# Antibody variants against a Pseudoalteromonas phosphate-binding protein

The target is the phosphate ABC transporter substrate-binding protein from Pseudoalteromonas: MKIFKAIFFLTVLSSIVTTTSSAALSVVVNKNNTSELSEAQVKNIFMGKLGQFTDGTEAVPVLFEAGKGARTAFDDTVLQRNTSQVDAVWSKLIFTGRRSPPLQAKDASEVLKEISSNPKAIGYLESGDVTDSVRVLATF

Starting antibody Fv, with heavy (HC) and light (LC) chains each numbered sequentially: VH: QVQLVQSGAEVKKPGASVKVSCKASGYTFTDAVIHWVRQAPGQGLEWMGRIDPEDGDTKYAPRLQDRVTMTRDTSTSTVYMELSSLRSEDTAVYYCARDHFLSEDYWGQGTTVTVSS VL: DVVMTQSPLSLPVTLGQPASISCKSSQSLQHSNGWTFLNWFQQRPGQSPRRLIYEVSKRDSGVPDRFSGSGSGTDFTLKISRVEAEDVGVYYCMQVKQELVTFGQGTRLEIK

Backbone model:
Amino acid sequence: MKIFKAIFFLTVLSSIVTTTSSAALSVVVNKNNTSELSEAQVKNIFMGKLGQFTDGTEAVPVLFEAGKGARTAFDDTVLQRNTSQVDAVWSKLIFTGRRSPPLQAKDASEVLKEISSNPKAIGYLESGDVTDSVRVLATF
Amino acid sequence: QVQLVQSGAEVKKPGASVKVSCKASGYTFTDAVIHWVRQAPGQGLEWMGRIDPEDGDTKYAPRLQDRVTMTRDTSTSTVYMELSSLRSEDTAVYYCARDHFLSEDYWGQGTTVTVSS
Amino acid sequence: DVVMTQSPLSLPVTLGQPASISCKSSQSLQHSNGWTFLNWFQQRPGQSPRRLIYEVSKRDSGVPDRFSGSGSGTDFTLKISRVEAEDVGVYYCMQVKQELVTFGQGTRLEIK
Repeated sequence: MKIFKAIFFLTVLSSIVTTTSSAALSVVVNKNNTSELSEAQVKNIFMGKLGQFTDGTEAVPVLFEAGKGARTAFDDTVLQRNTSQVDAVWSKLIFTGRRSPPLQAKDASEVLKEISSNPKAIGYLESGDVTDSVRVLATF
Repeated sequence: QVQLVQSGAEVKKPGASVKVSCKASGYTFTDAVIHWVRQAPGQGLEWMGRIDPEDGDTKYAPRLQDRVTMTRDTSTSTVYMELSSLRSEDTAVYYCARDHFLSEDYWGQGTTVTVSS
Repeated sequence: DVVMTQSPLSLPVTLGQPASISCKSSQSLQHSNGWTFLNWFQQRPGQSPRRLIYEVSKRDSGVPDRFSGSGSGTDFTLKISRVEAEDVGVYYCMQVKQELVTFGQGTRLEIK
């Protein structure tokens, strides 16, 4: 996945200073997970449209509980939906038997713990919360 | 805000059919399942089935599956429940509901259907 | 077919006292990911049902903290720590398994 902001920032010198890393979001997977995903595939996993990594292995999304951690920012910025809409889509998929429930996390430490111990897990964090225990798959 | 507004009360004879509507607003209609639940006078809640408005997929309670049909019209954000071969025990208040296991639910105001000879 | 059994079916309570309602399922409601598809609903006289509790113990927005849910597997409980007059109504547990929904019979809470 490309970081389009880097090219734009090289052409507008003062733009780098105005963007804080607190807005950046990192999609994370287990360190042993070598999969690569496009932005569309990441979005589809977190909207339940895609249930697998590119090698066909199951992808288990980890969502923050509503109003916790990076949830609102990810839903708004990456999924372009509010959290109620995202929850409605997942509730439908679970209820109709199309997807298993996603894992839930209350904070960044729970995401890190789940991702580091579960080769199938895919989650997200504010980029400043990322540690060496996980692999960054994409940044938004 | 989410709203589910149902059609008005109906009086029917045994053997007839009834079709109750439920108009949804305040959310993306195809994102959520709509359930139908009925309640006979003085009795508890009975789930009748659900419809996925995105593709029209349905699942019905086994006791009713031979008599119930649920449909939707995405252009009007409306779901319908039709119950055929009506009997006196079908006298009930019929509710539509948007159920969210992960977050808030919403219920229609209810539609009274009276089956009397 | 999952059967949901509530007890008691009638629950007279003195204002300010606690109330407890039991709900038992004929099969475990726990999903392999740890989710338990068990909700509690309140129906006040003349009104549509309203969800109070989802996933065993999570309160819906606007539900007072005197309401709490607990349990696991097949045994679940709704508690009201101090009953108020507005709590009069019928309480239902509800489950979802394999896309089929089942309600308990209801527990009528009355002020005595």

All structures and effects on binding here are computed, not measured, and reflect how a structure prediction model judges the interface.

## Loops facing target Lys92, Arg98 and Pro101

What does glutamine in place of HC Asp57 do to the starting design?

The design ranks better and becomes the current lead. Either side chain only grazes target Arg98, so the contacts do not explain the gain.

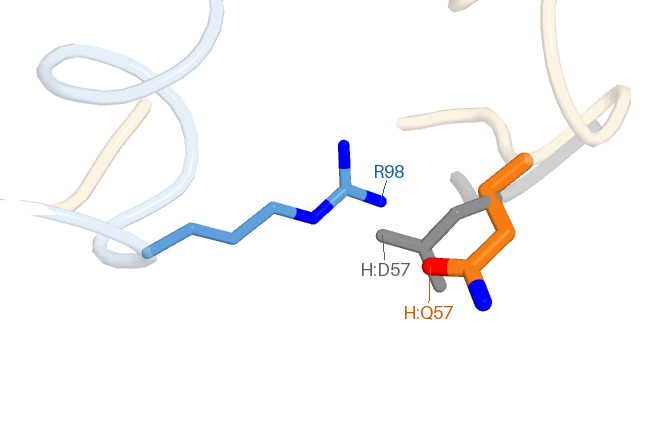
Glutamine (orange) in place of HC Asp57 (gray), with target Arg98 (blue). In every panel, a dashed line is a polar contact in that particular model; some don't hold up in repeat predictions, and the text doesn't count them.

How does glutamate in place of HC Val33 fare?

It scores far below the current lead. Valine rests against target Lys92, while the variant cannot be placed reliably. With HC Asp52 and Glu54 already pairing with that lysine, another acid may crowd the site with negative charge.

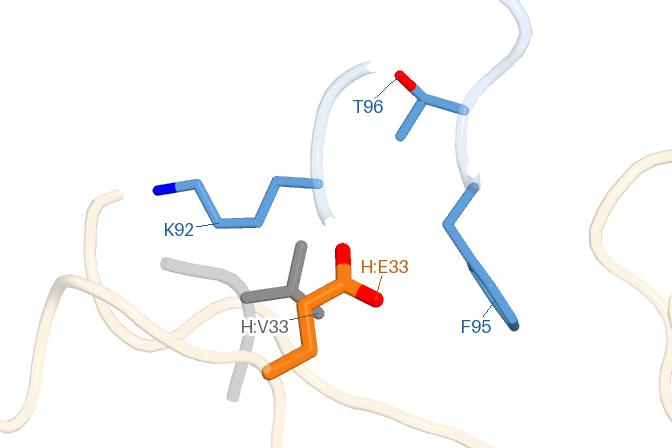
Glutamate in place of HC Val33, with target Lys92, Phe95 and Thr96.

What follows from serine in place of LC Trp35?

The design is predicted to bind far worse. Tryptophan lies against target Pro101 and Gln104, and with serine the pose becomes uncertain. Serine is probably too short to cover this surface.

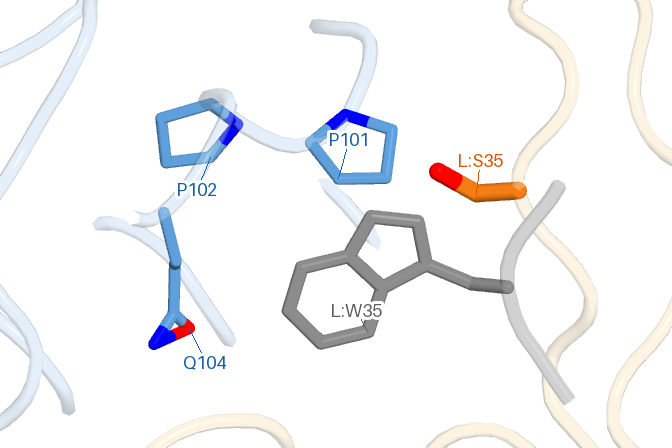
Serine in place of LC Trp35, with target Pro101, Pro102 and Gln104.

## Along the target helix

Where does asparagine in place of HC Leu102 rank?

It ranks worse. Leucine packs against target Ser91, with a backbone hydrogen bond as well, whereas the variant has no dependable pose. The spot seems to suit a nonpolar side chain.

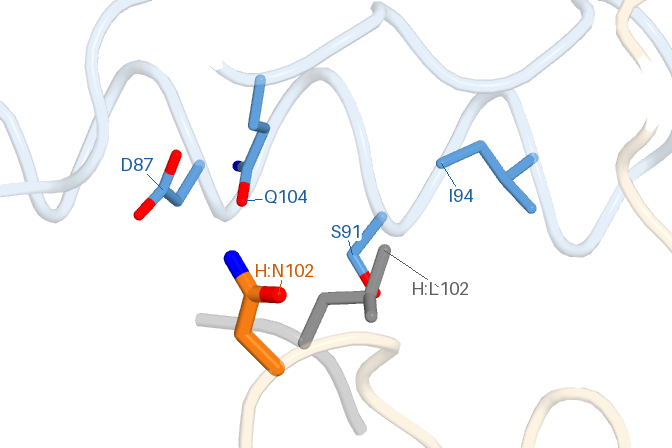
Asparagine in place of HC Leu102, with target Asp87, Ser91, Ile94 and Gln104.

What about arginine in place of HC Asp52?

It underperforms by a wide margin in silico. Aspartate forms salt bridges with target Lys92 and Arg98. The variant's placement is uncertain, but a positive charge would plausibly repel both.

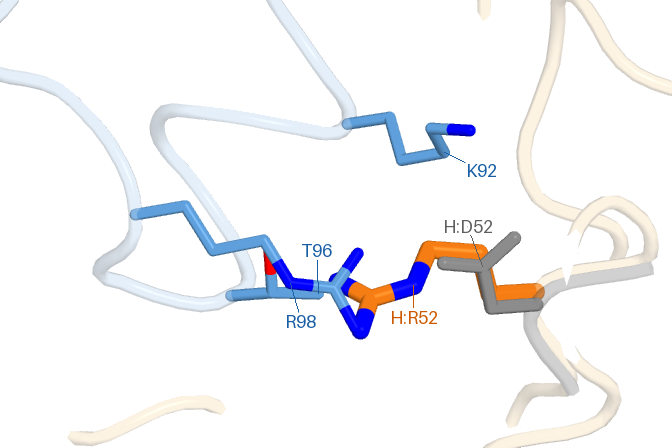
Arginine in place of HC Asp52, laid onto the earlier pose, with target Lys92, Thr96 and Arg98.

## Between the helix and the proline loop

What happens with serine in place of HC Val33, glutamine in place of HC Phe101, phenylalanine in place of HC Glu104 and arginine in place of LC Trp35?

This design scores far above the current lead, and all four changes carry forward. HC Gln101 trades phenylalanine's packing against target Ser91, Ile94 and Phe95 for a hydrogen bond to target Asp87 and a backbone bond to Ser91. LC Arg35 still covers target Pro101 and Gln104 and adds a hydrogen bond to the Pro102 backbone.

HC Ser33 only brushes target Lys92, HC Phe104 finds no lasting partner, and the salt bridges to target Arg98 disappear. The new hydrogen bonds may outweigh these losses, but no single change can be credited.

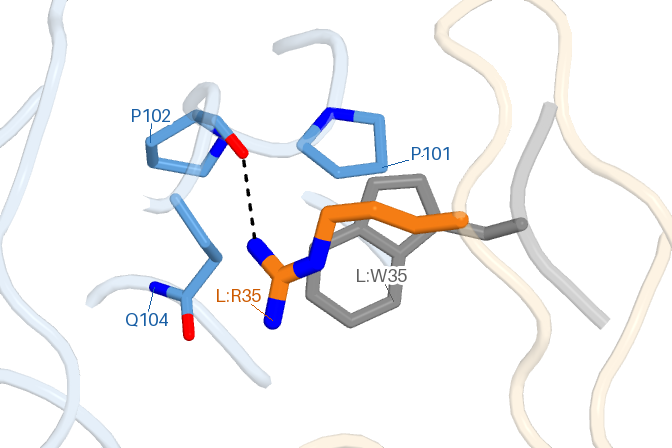
Arginine in place of LC Trp35, with target Pro101, Pro102 and Gln104.

How does tryptophan in place of LC His31 compare?

It ranks far worse. Histidine sits against target Pro101, and tryptophan keeps that contact while also reaching Ile94. These contacts do not explain the drop, though the larger ring may shift the fit elsewhere.

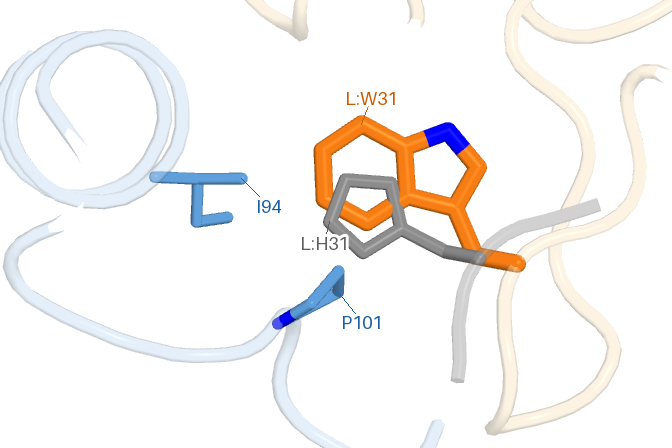
Tryptophan in place of LC His31, with target Ile94 and Pro101.

What comes of lysine in place of HC Asp31, asparagine in place of HC Arg50, valine in place of HC Leu102 and tyrosine in place of LC Asn33?

The combination is predicted to bind far worse. HC Lys31 puts a positive charge beside target Arg81, formerly a salt-bridge partner, and HC Asn50 largely loses target Phe95. LC Tyr33 gives up bonds to the backbone of target Pro101 and Pro102, meeting target Glu58, Val60 and Leu103 instead. HC Val102 preserves leucine's contacts, so the other changes seem likelier causes.

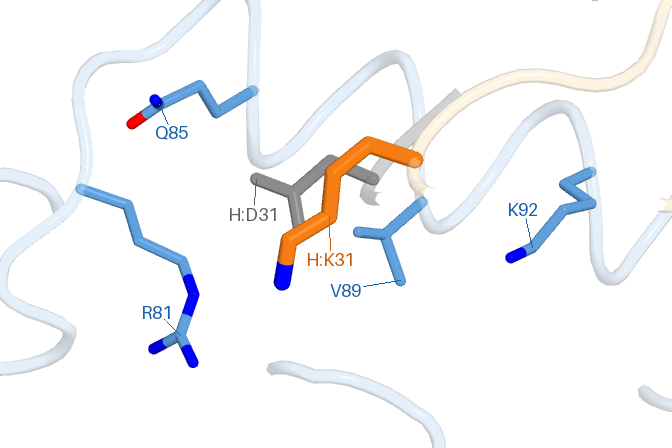
Lysine in place of HC Asp31, with target Arg81, Gln85, Val89 and Lys92.

## Around target Ser91, Lys92 and Ser100

What is the effect of phenylalanine in place of HC Asp99?

The design scores about level with the current lead, which stays. A hydrogen bond to target Ser91 gives way to packing against Ser91 and Phe95, perhaps an even trade. The salt bridge from HC Asp31 to target Arg81 also goes.

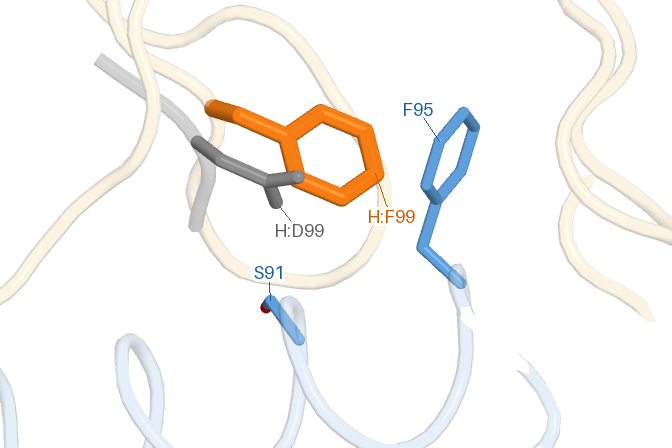
Phenylalanine in place of HC Asp99, with target Ser91 and Phe95.

How does threonine in place of HC Asp52 score?

It scores far below the current lead. Threonine still touches target Lys92 but cannot form the salt bridge, and HC Thr30 loses its backbone bond to that lysine. Contact without charge pairing appears insufficient.

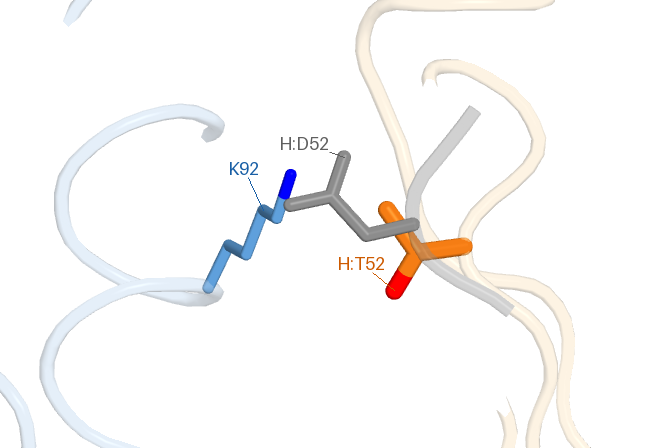
Threonine in place of HC Asp52, with target Lys92.

And phenylalanine in place of LC Ser32?

It underperforms in silico. Serine skims target Ser100, while phenylalanine makes no consistent contact, so the ring probably adds bulk with nothing to rest on.

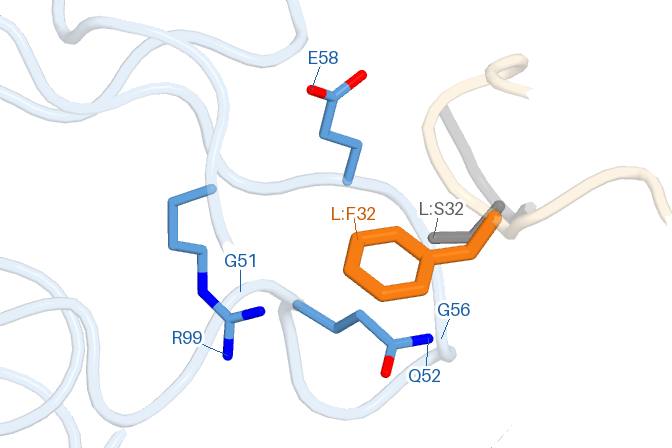
Phenylalanine in place of LC Ser32, the old binder laid onto the new pose, with target Gly51, Gln52, Gly56, Glu58 and Arg99.

Where does phenylalanine in place of HC Asp52 land?

It ranks worse. The ring lies against target Lys92 and Thr96, but aspartate's salt bridge is lost. HC Asp55 now pairs with the lysine, which, with the added packing, may explain a smaller drop than threonine's.

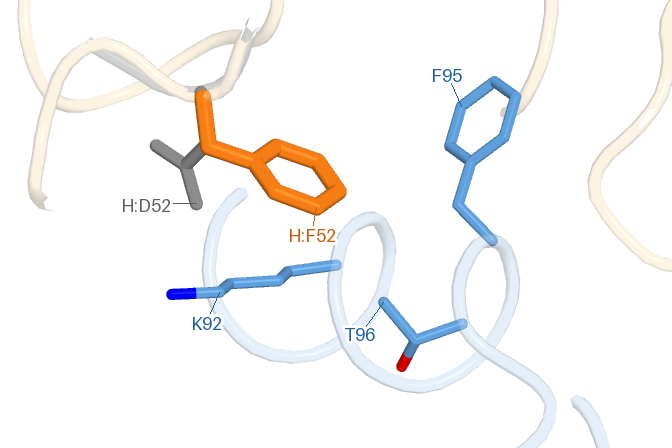
Phenylalanine in place of HC Asp52, the old binder laid onto the new pose, with target Lys92, Phe95 and Thr96.

## From target Arg81 to Phe95

What results from glycine in place of HC Asp31, lysine in place of HC Arg50, and glutamate in place of both HC Asp99 and HC Asp105?

The design is predicted to bind far worse. In the current lead, HC Asp31 engages target Arg81, Gln85 and Val89, HC Arg50 meets target Phe95, HC Asp99 bonds to target Ser91, and HC Asp105 grazes target Ser84. The variant yields no trustworthy pose, so the cause cannot be assigned.

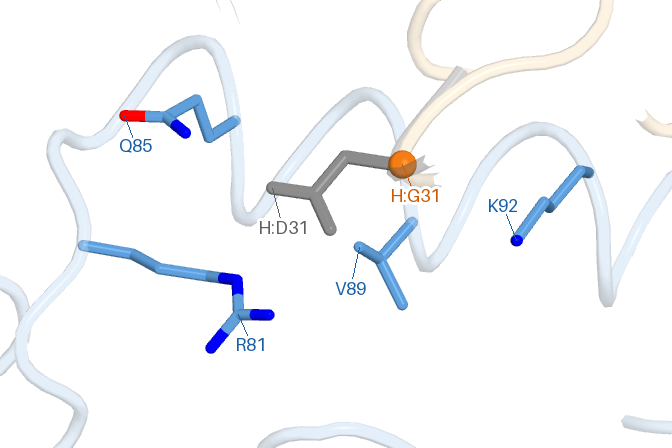
Glycine in place of HC Asp31, laid onto the earlier pose, with target Arg81, Gln85, Val89 and Lys92.

How does histidine in place of HC Ala32 fare?

It outperforms the current lead in silico and replaces it. Alanine hardly reaches target Ala88, whereas histidine packs against it, probably filling a gap. LC Ser32 gains a hydrogen bond to target Ser100 and LC Phe37 meets target Ile94, while HC Asp31 loses its salt bridge to target Arg81.

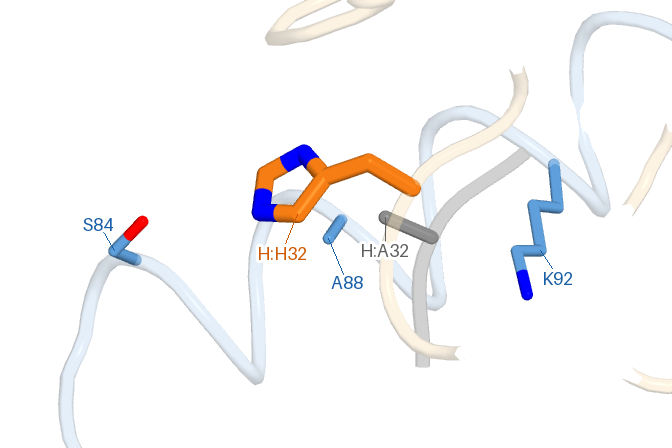
Histidine in place of HC Ala32, with target Ser84, Ala88 and Lys92.

What about tyrosine in place of HC Asp31, histidine in place of HC Gln101, glutamate in place of LC Asn33 and tyrosine in place of LC Glu99?

The design ranks about the same and is not kept. HC Tyr31 swaps hydrogen bonds for packing against target Gln85 and Val89, and HC His101 turns a faint contact with target Asp87 into a hydrogen bond. LC Glu33 loses the bond to target Pro101 and nears the like-charged target Glu58, while LC Tyr99 keeps target Phe95 but loses Thr96. Gains and losses may cancel.

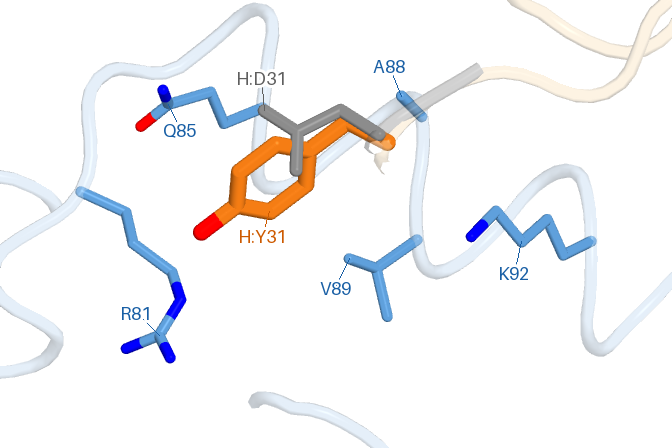
Tyrosine in place of HC Asp31, with target Arg81, Gln85, Ala88, Val89 and Lys92.

What does glutamine in place of LC Val96 do?

It scores far below the current lead. Valine presses against target Phe95, which glutamine scarcely meets, and HC Asp99 and Leu102 lose their bonds to target Ser91. A longer, polar side chain seems ill suited beside this aromatic ring.

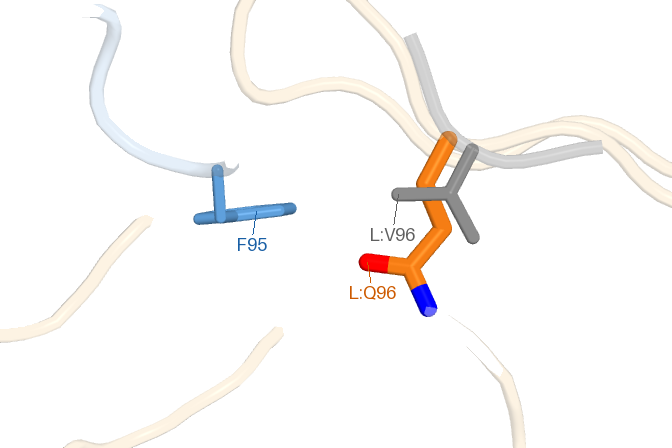
Glutamine in place of LC Val96, with target Phe95.

## The whole interface

The best design ranks far better than the start and has a confidently predicted interface. It carries HC His32, Ser33, Gln57, Gln101 and Phe104, plus LC Arg35: VH: QVQLVQSGAEVKKPGASVKVSCKASGYTFTDHSIHWVRQAPGQGLEWMGRIDPEDGQTKYAPRLQDRVTMTRDTSTSTVYMELSSLRSEDTAVYYCARDHQLSFDYWGQGTTVTVSS VL: DVVMTQSPLSLPVTLGQPASISCKSSQSLQHSNGRTFLNWFQQRPGQSPRRLIYEVSKRDSGVPDRFSGSGSGTDFTLKISRVEAEDVGVYYCMQVKQELVTFGQGTRLEIK

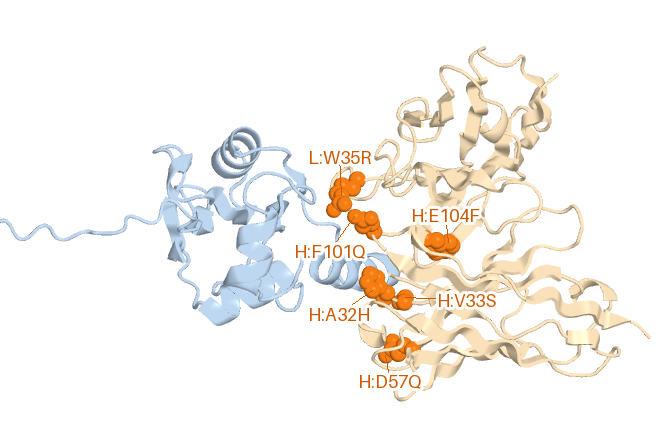
The final complex, with the target pale blue, the binder pale orange and side chains that differ from the start as orange spheres.

The predictions favor enclosing target Phe95 with HC His35, Trp47, Arg50 and Leu102 and LC Val96 and Glu99, keeping HC 102 and LC 96 nonpolar. They favor aspartate at HC 52, paired with target Lys92 alongside HC Glu54, and histidine at HC 32 against target Ala88. At the target's proline loop, they favor a long or broad side chain at LC 35. Salt bridges to target Arg81 and Arg98 appear dispensable.

The predictions argue against removing or reversing the charge at HC 52, glutamate at HC 33, serine at LC 35, and bulky aromatic rings at LC 31 or 32.